Reshaping a nanobody against the phosphatase SSU72

The target is SSU72, the RNA polymerase II subunit A C-terminal domain phosphatase: MVKFAVICASNMNRSMEAHYQLKKHGYNIQSFGTGSAVRLPGPTANQPNIYNFGTPYNKIHSDLKTQDKALYTRNGLLMMLDRNRNVKAAPQRFHDDSRPFDVIFTCEERVFDAVCEELLARAGVNSRPVHVINVDIEDNHKESVIGAKTILELARQIVASRDLERDMDFIIEDVQTRMPHRLLYTMAFY

The starting binder is a nanobody (VHH): QVQLVESGGGLVQAGGSLRLSCTASGRTSSIRIMAWFRQAPGKERDRVSAITLSSGRTWYHDSVKGRFTISRDNAKNTVYLQMNSLKPEDTAVYYCAAFVVSLTGGGGSTFYWGQGTQVTVSS

Predicted starting complex, target first:
């Protein structure tokens, strides 16, 4: 069974929508963030809500609801956190987890680079290939839903493949021509 | 598609310094990360340091932190490894490596190696 991971900056929106969709379709999926902290919108642009990775989604939900239920209902964060806490307990940081994966999705180029850096730091331990696919997804609800459809289609074709190393180029090309997202791809070892 | 040429190796006394260079040619726009590895006689190739070309973010193996510095000159397609406070256990062939990406999932190698440059640290 192919082991998937999906990674964004904060493990809040883009990675969690994809995690939700892949889990719902029965795929083996984990999700992570690469940031130094979990960063969420606050009352203004210079008042963000900052949490440590590992802070339960339940706690974040309660904190934001207490802070300003109307604001965080209106901007969709409470609904996002409701989805998140039904998928897993807390946001997790990729750098803190040593589990191997067969395929890793990232949601922006900066995250793609950070994941590749971490995989290179692990190089020589497992000597196994890992496929890293970036799907450029803007960090908002509408775009996370659309982006998760592209990730789901990639996962479907990847699982259907009998020889992934042979087929990945064709899978990437097919999805690139049929779906709206710009894709980057590389193969690494760890 | 990508060629890497290392230079700057040599013989140096313990406590001394060397600066290694690695110049990339060919399809250099596809390079996202450049790294230094080393291989001592009878040992496996080991990761030393890496740099992400777009951001300048760096990584160092614990055994070299504080002594080695990786840097880049993107205009020259060159990365450097400044090695200070060298120890006999740093003796190895040092390899430059380039990690490349594809926009559309093209075939070919995703990881390229240089031919290596010898560093020998005498006690």
């Amino acid at each position: 069974m192919v082991k998937f991971a999906v990674i964004c900056a904060s493990n809040m929106n883009r990675s969690m929508e994809a995690h939700y969709q892949l889990k719902k379709h029965g795929y083996n999926i984990q999700s992570f963030g690469t940031g130094s902290a979990v960063r969420l919108p606050g009352p203004t642009a210079n008042q963000p809500n900052i949490y440590n990775f590992g802070t339960p989604y339940n706690k974040i939900h309660s904190d934001l609801k207490t802070q300003d239920k109307a604001l965080y209902t209106r901007n969709g964060l409470l609904m996002m956190l409701d989805r998140n806490r039904n998928v897993k307990a807390a946001p997790q940081r990729f750098h803190d987890d040593s589990r191997p994966f067969d395929v890793i999705f990232t949601c922006e180029e900066r995250v793609f680079d950070a994941v590749c850096e971490e995989l290179l730091a692990r190089a020589g331990v497992n000597s196994r290939p890992v496929h890293v696919i970036n799907v450029d997804i803007e960090d908002n609800h509408k775009e996370s839903v659309i982006g998760a459809k592209t990730i789901l289609e990639l996962a479907r074709q990847i699982v259907a493949s009998r020889d992934l190393e042979r087929d990945m180029d064709f899978i990437i090309e097919d999805v690139q021509t049929r779906m709206p997202h710009r894709l980057l791809y590389t193969m690494a070892f760890y | 598609q990508v060629q890497l040429v290392e230079s700057g190796g040599g013989l140096v006394q313990a406590g001394g310094s060397l600066r290694l260079s690695c110049t990339a040619s060919g399809r250099t726009s596809s390079i996202r990360i450049m790294a230094w590895f080393r291989q001592a006689p009878g040992k496996e190739r080991d990761r030393v340091s890496a740099i992400t070309l777009s951001s300048g973010r760096t990584w160092y193996h614990d055994s070299v932190k504080g002594r080695f510095t990786i840097s880049r000159d993107n205009a020259k397609n060159t990365v450097y490894l400044q090695m200070n406070s060298l120890k006999p256990e740093d003796t190895a062939v040092y390899y430059c490596a380039a990690f490349v990406v594809s926009l559309t999932g093209g075939g070919g190698s995703t990881f390229y190696w240089g031919q290596g440059t010898q560093v020998t640290v005498s006690s």

Residues are numbered straight along each chain, not by an antibody scheme. All structures and changes in binding here come from prediction, not experiment.

The site on SSU72 has a helical part and a strand. One helical stretch presents acidic E109, D113 and E117 beside the less polar F112, C116, L120 and A121, and another carries D169, I172, E173 and Q176. The strand runs from L183 to M187, just after loop residue R182. The starting nanobody, our first lead, cannot be placed on the target with confidence.

What do T52I in CDR2 and F99Y and L103F in CDR3 do together? All three add bulk, at positions with no established contacts.

Result: The design ranks worse, and its placement is still uncertain. No contacts explain the drop.

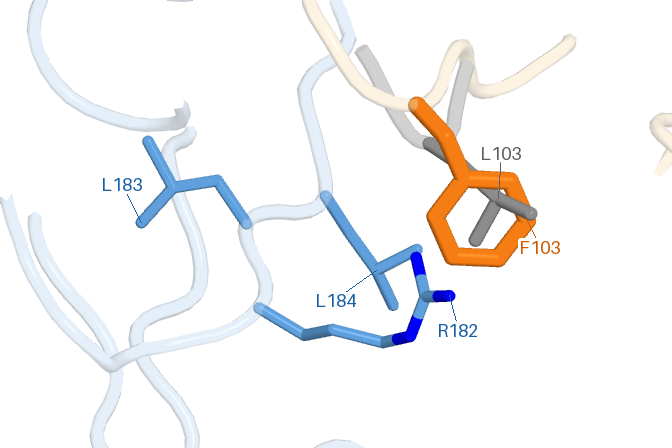
L103F near target residues R182, L183 and L184, with the old side chain gray, the new one orange and the target's residues blue. Only one of the repeated predictions is pictured each time, with dashes for its possible hydrogen bonds; some don't hold up in repeat predictions, and the text doesn't count them.

What about T110Q alone? It gives CDR3 a longer polar side chain in place of a threonine with no known partner.

Result: This ranks worse than the start, again without a dependable pose to interpret.

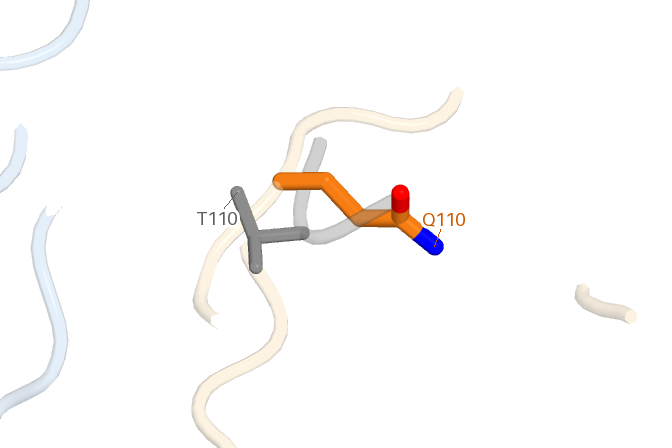
T110Q, with the old binder laid onto the new pose and no target residue close enough to draw.

How does T52H in CDR2 fare with S102V in CDR3? Two small hydroxyl-bearing residues, neither reliably placed, give way to a ring and a branched hydrocarbon.

Result: The pair ranks worse. The binding mode stays unresolved, so neither swap can be singled out.

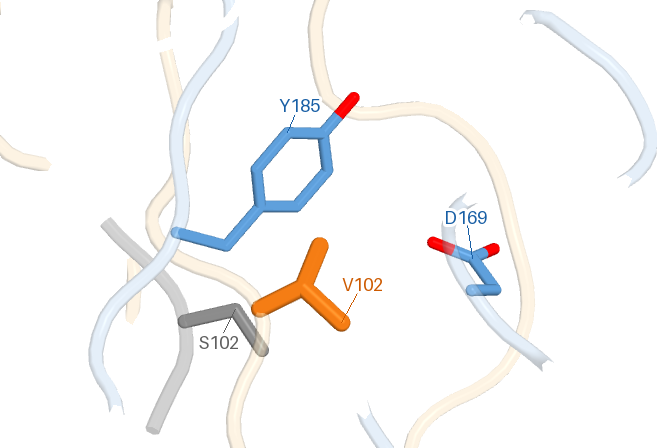
S102V with target residues D169 and Y185.

What if the binder's T110, still without a known contact, becomes proline? T110P restricts the CDR3 backbone and removes its amide hydrogen.

Result: It ranks worse, with no trustworthy pose to say why. The starting sequence remains the current lead.

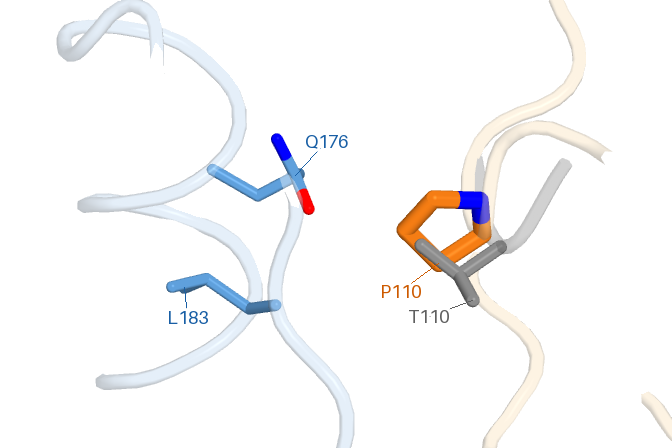
T110P near target residues Q176 and L183, with the old binder laid onto the new pose.

What happens with V101A and L103I? Neither CDR3 residue has a defined partner yet. One swap trims a side chain, and the other moves a branch closer to the backbone.

Result: The design ranks far better and becomes the current lead, now with a credible pose. A101 sits against the target's F112 and L184, and I103 against its R182. A small residue at 101 may let the loop settle close to the strand, though the swaps share the credit.

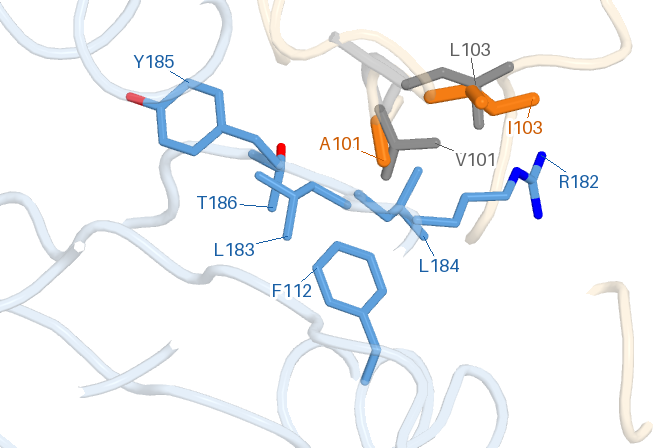
L103I and V101A with target residues F112 and R182 through T186.

What do S54R and G107P do to this lead? S54 in CDR2 hydrogen bonds to the target's D113, while G107 in CDR3 only grazes its D169.

Result: The ranking is far worse, and the pose becomes unreliable. Arginine suits an acidic surface in charge but may be too long to replace a serine here. Proline could also deny the loop a shape that glycine allows.

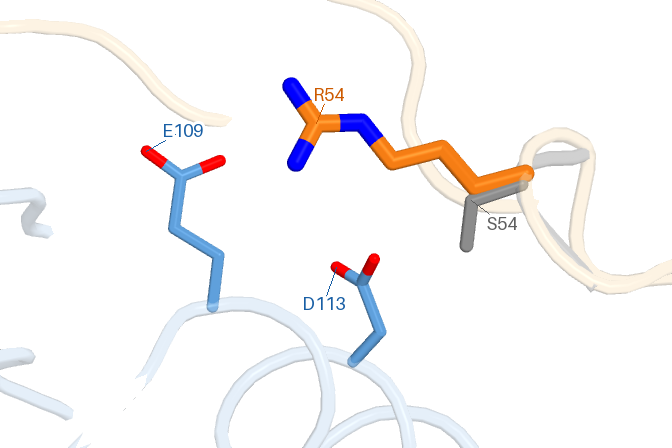
S54R near target residues E109 and D113, with the variant laid onto the earlier design's pose.

How about R32K with T104L? R32 in CDR1 forms salt bridges with the target's E109 and D113, and T104 in CDR3 brushes its I172 and E173.

Result: This design ranks far worse and cannot be confidently placed. Lysine keeps the charge but offers fewer hydrogen bonding options than arginine, which may matter. The bulkier leucine could equally be responsible.

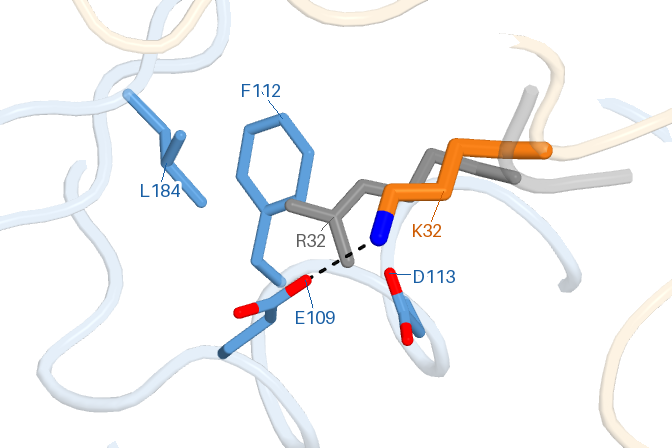
R32K with target residues E109, F112, D113 and L184.

What does T52E do by itself? The threonine in CDR2 hydrogen bonds to the target's E117.

Result: This single swap ranks far worse, and the defined pose is lost. It probably trades a hydrogen bond for repulsion between neighboring carboxylates.

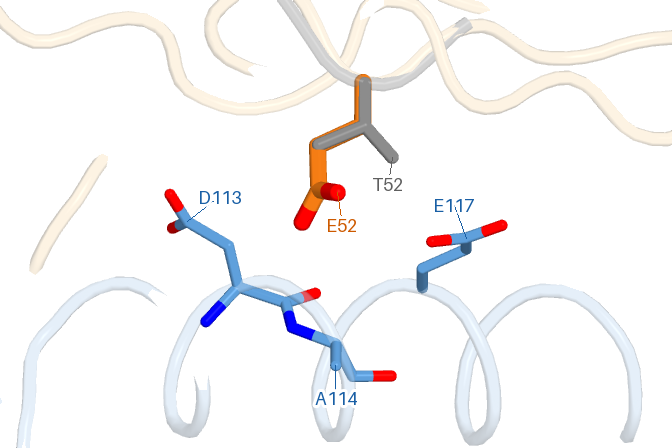
T52E near target residues D113, A114 and E117, with the variant laid onto the earlier design's pose.

What comes of S54D, I103V and G106T together? On the target, S54 bonds to D113, I103 rests against R182, and G106 lightly touches D169.

Result: The trio ranks far worse, with no convincing placement. An aspartate facing the target's D113 is a plausible cause, although the two CDR3 swaps may contribute. The current lead still carries only V101A and L103I.

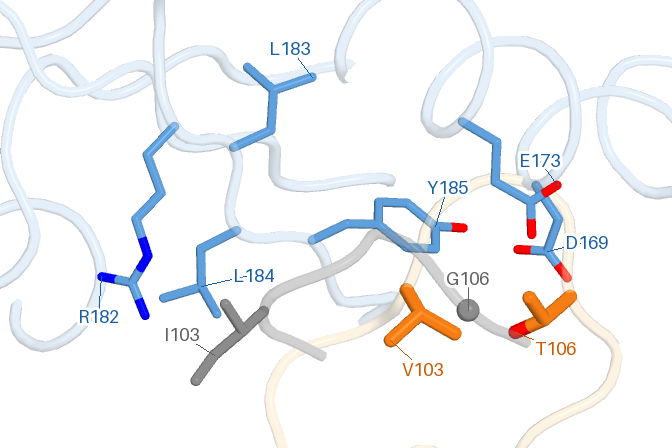
I103V and G106T near target residues D169, E173 and R182 through Y185, with the variant laid onto the earlier design's pose.

What does F99M change? The CDR3 phenylalanine lies against the target's C116, T186, M187 and A188, and methionine is a slimmer, flexible hydrophobic substitute.

Result: It ranks far better and takes over as the current lead. M99 keeps only the C116 and T186 contacts, and the binder's T110 stops packing against the target's M187. Lost contacts do not explain a gain, but a flexible chain may fit between helix and strand more comfortably than a rigid ring.

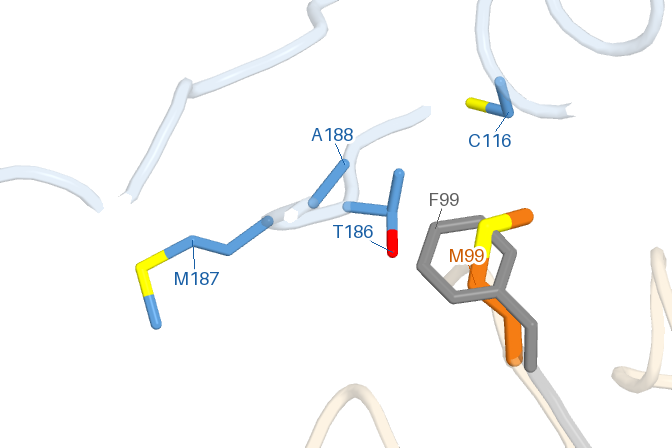
F99M with target residues C116, T186, M187 and A188.

Where do M99L, S102T and I103T take CDR3? M99 touches the target's C116 and T186, and S102 makes a backbone-to-backbone hydrogen bond with its Y185. In this lead, I103 only skims the target's Q176, R182, L183 and L184.

Result: The design ranks better, and all three swaps are carried forward. L99 contacts C116, T102 retains the Y185 bond, and T103 makes a backbone hydrogen bond to Q176. That new bond may help, as may threonine's liking for extended backbone shapes, but no swap is isolated.

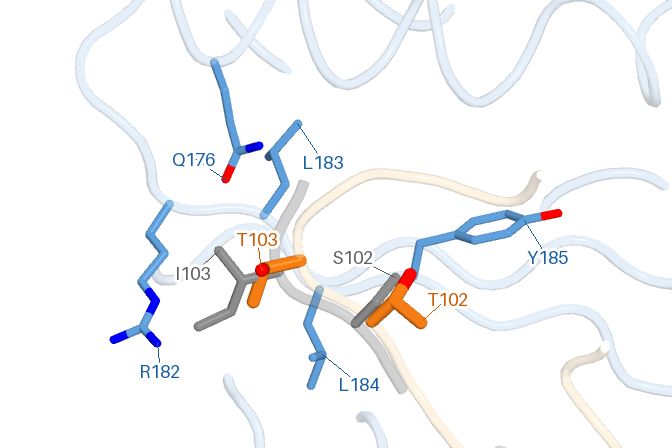
I103T and S102T with target residues Q176 and R182 through Y185.

How does T110H compare? In the current lead, T110 rests on the target's T186 and hydrogen bonds to the backbone of its M187.

Result: The two rank about the same, so threonine stays. H110 lies against Y185, T186 and M187 without the hydrogen bond. Broader packing may offset that loss.

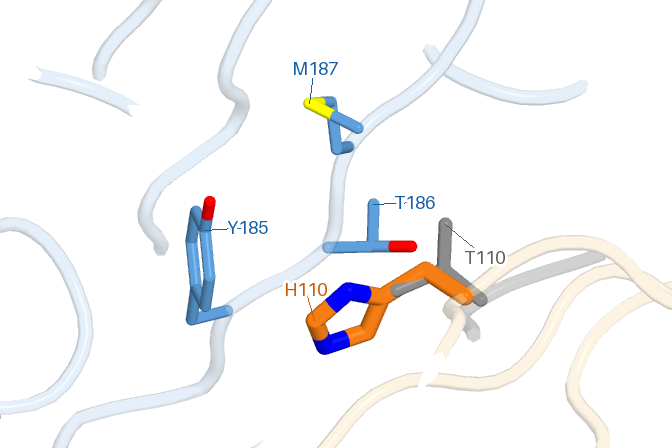
T110H with target residues Y185, T186 and M187.

What about R32K paired with T102S? R32 bridges to the target's E109 and D113, and T102 pairs its backbone with that of the target's Y185.

Result: This ranks worse, although both sets of interactions survive. K32 also packs against the target's F112 and D113, and the binder's I33 gains contact with the target's L120. However, the binder's T52 loses its hydrogen bond to the target's E117. A small shift along the helix may be the cost, and either swap could cause it.

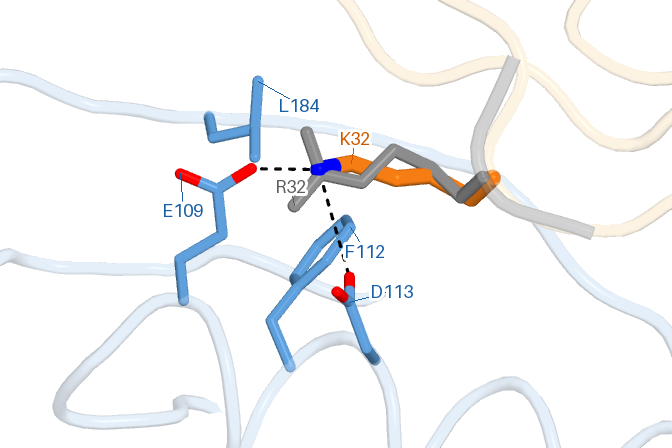
R32K with target residues E109, F112, D113 and L184.

What if L99F restores the original residue? The binder's leucine currently sits against the target's C116.

Result: The design ranks worse, and F99 holds no consistent contact with the target. Together with F99M, this suggests that an aliphatic chain fits here better than an aromatic ring.

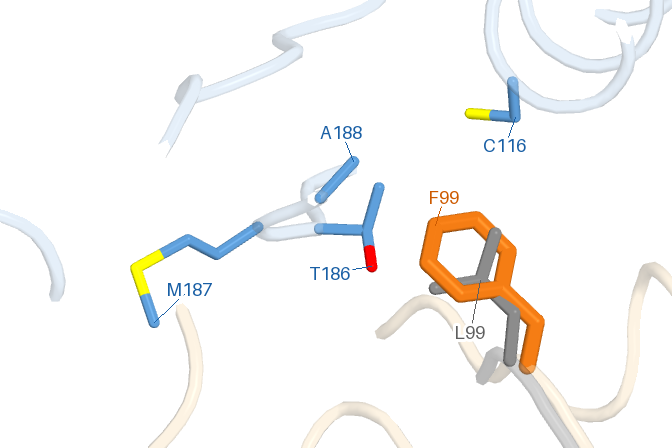
L99F with target residues C116, T186, M187 and A188.

How do S54D and T102P fare? S54 hydrogen bonds to the target's D113, and T102 makes the backbone bond with its Y185.

Result: The pair ranks far worse, leaving the pose in doubt. Either swap could be at fault, since aspartate brings like charges together and proline lacks the amide hydrogen used in strand pairing.

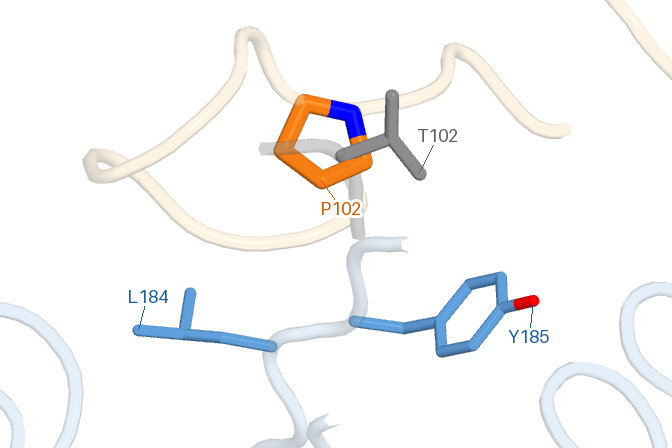
T102P with target residues L184 and Y185.

What do R32F, I33V and A35Y do in CDR1? On the target, R32 bridges to E109 and D113, I33 lies against C116 and E117, and A35 just reaches L120.

Result: The design ranks far worse and has no reliable pose. Phenylalanine cannot form the salt bridges, valine offers less packing surface and tyrosine may crowd its neighbors, but these effects cannot be separated.

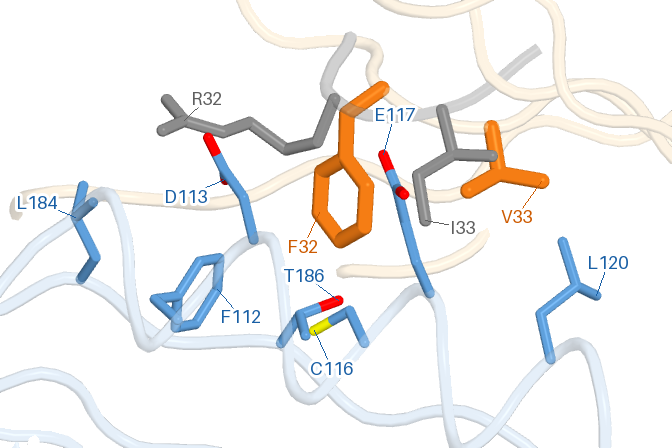
R32F and I33V with target residues F112, D113, C116, E117, L120, L184 and T186.

The best design overall is the lead produced by M99L, S102T and I103T. It differs from the start by F99L, V101A, S102T and L103T, all in CDR3, ranks far better, and has a confidently predicted interface.

Its sequence is: QVQLVESGGGLVQAGGSLRLSCTASGRTSSIRIMAWFRQAPGKERDRVSAITLSSGRTWYHDSVKGRFTISRDNAKNTVYLQMNSLKPEDTAVYYCAALVATTTGGGGSTFYWGQGTQVTVSS

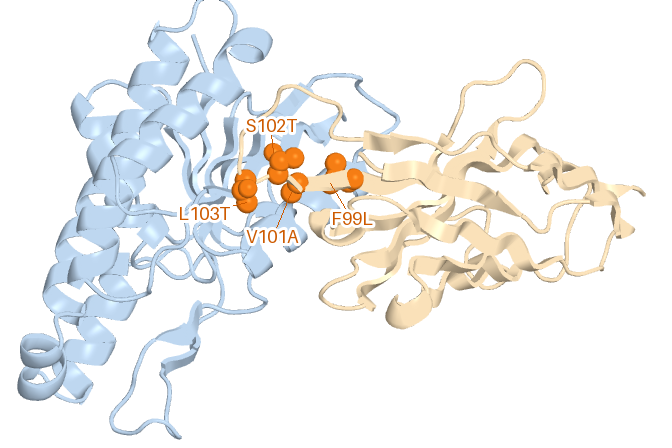
The whole final complex, with the target pale blue, the binder pale orange and the side chains that differ from the start as orange spheres.

So what does SSU72 want from a binder? Along its acidic helix, the predictions favor positive charges and small hydrogen bond donors. The binder's R32 pairs with the target's E109 and D113, S54 bonds to D113, and T52 and R57 engage E117. Nearby, the binder's I33, W59 and F111 cover the target's C116, A121 and L120 respectively, while framework R47 bonds to the target backbone at L120, A121 and A123. R47, R57, W59 and F111 are never varied, so their support is structural only.

Along the strand, the predictions favor a compact CDR3 with its backbone free to hydrogen bond. That means leucine or methionine at 99 against the target's C116, and alanine at 101 against its F112 and L184. V100, T102 and T103 make backbone bonds with the target's T186, Y185 and Q176 respectively, and position 110 accepts threonine or histidine.

The clearest things to avoid, by these predictions, are an acid at binder position 52 and phenylalanine at 99. Replacing R32 or S54, or putting proline at 102 or 107, also looks unfavorable, though that evidence comes only from combined swaps.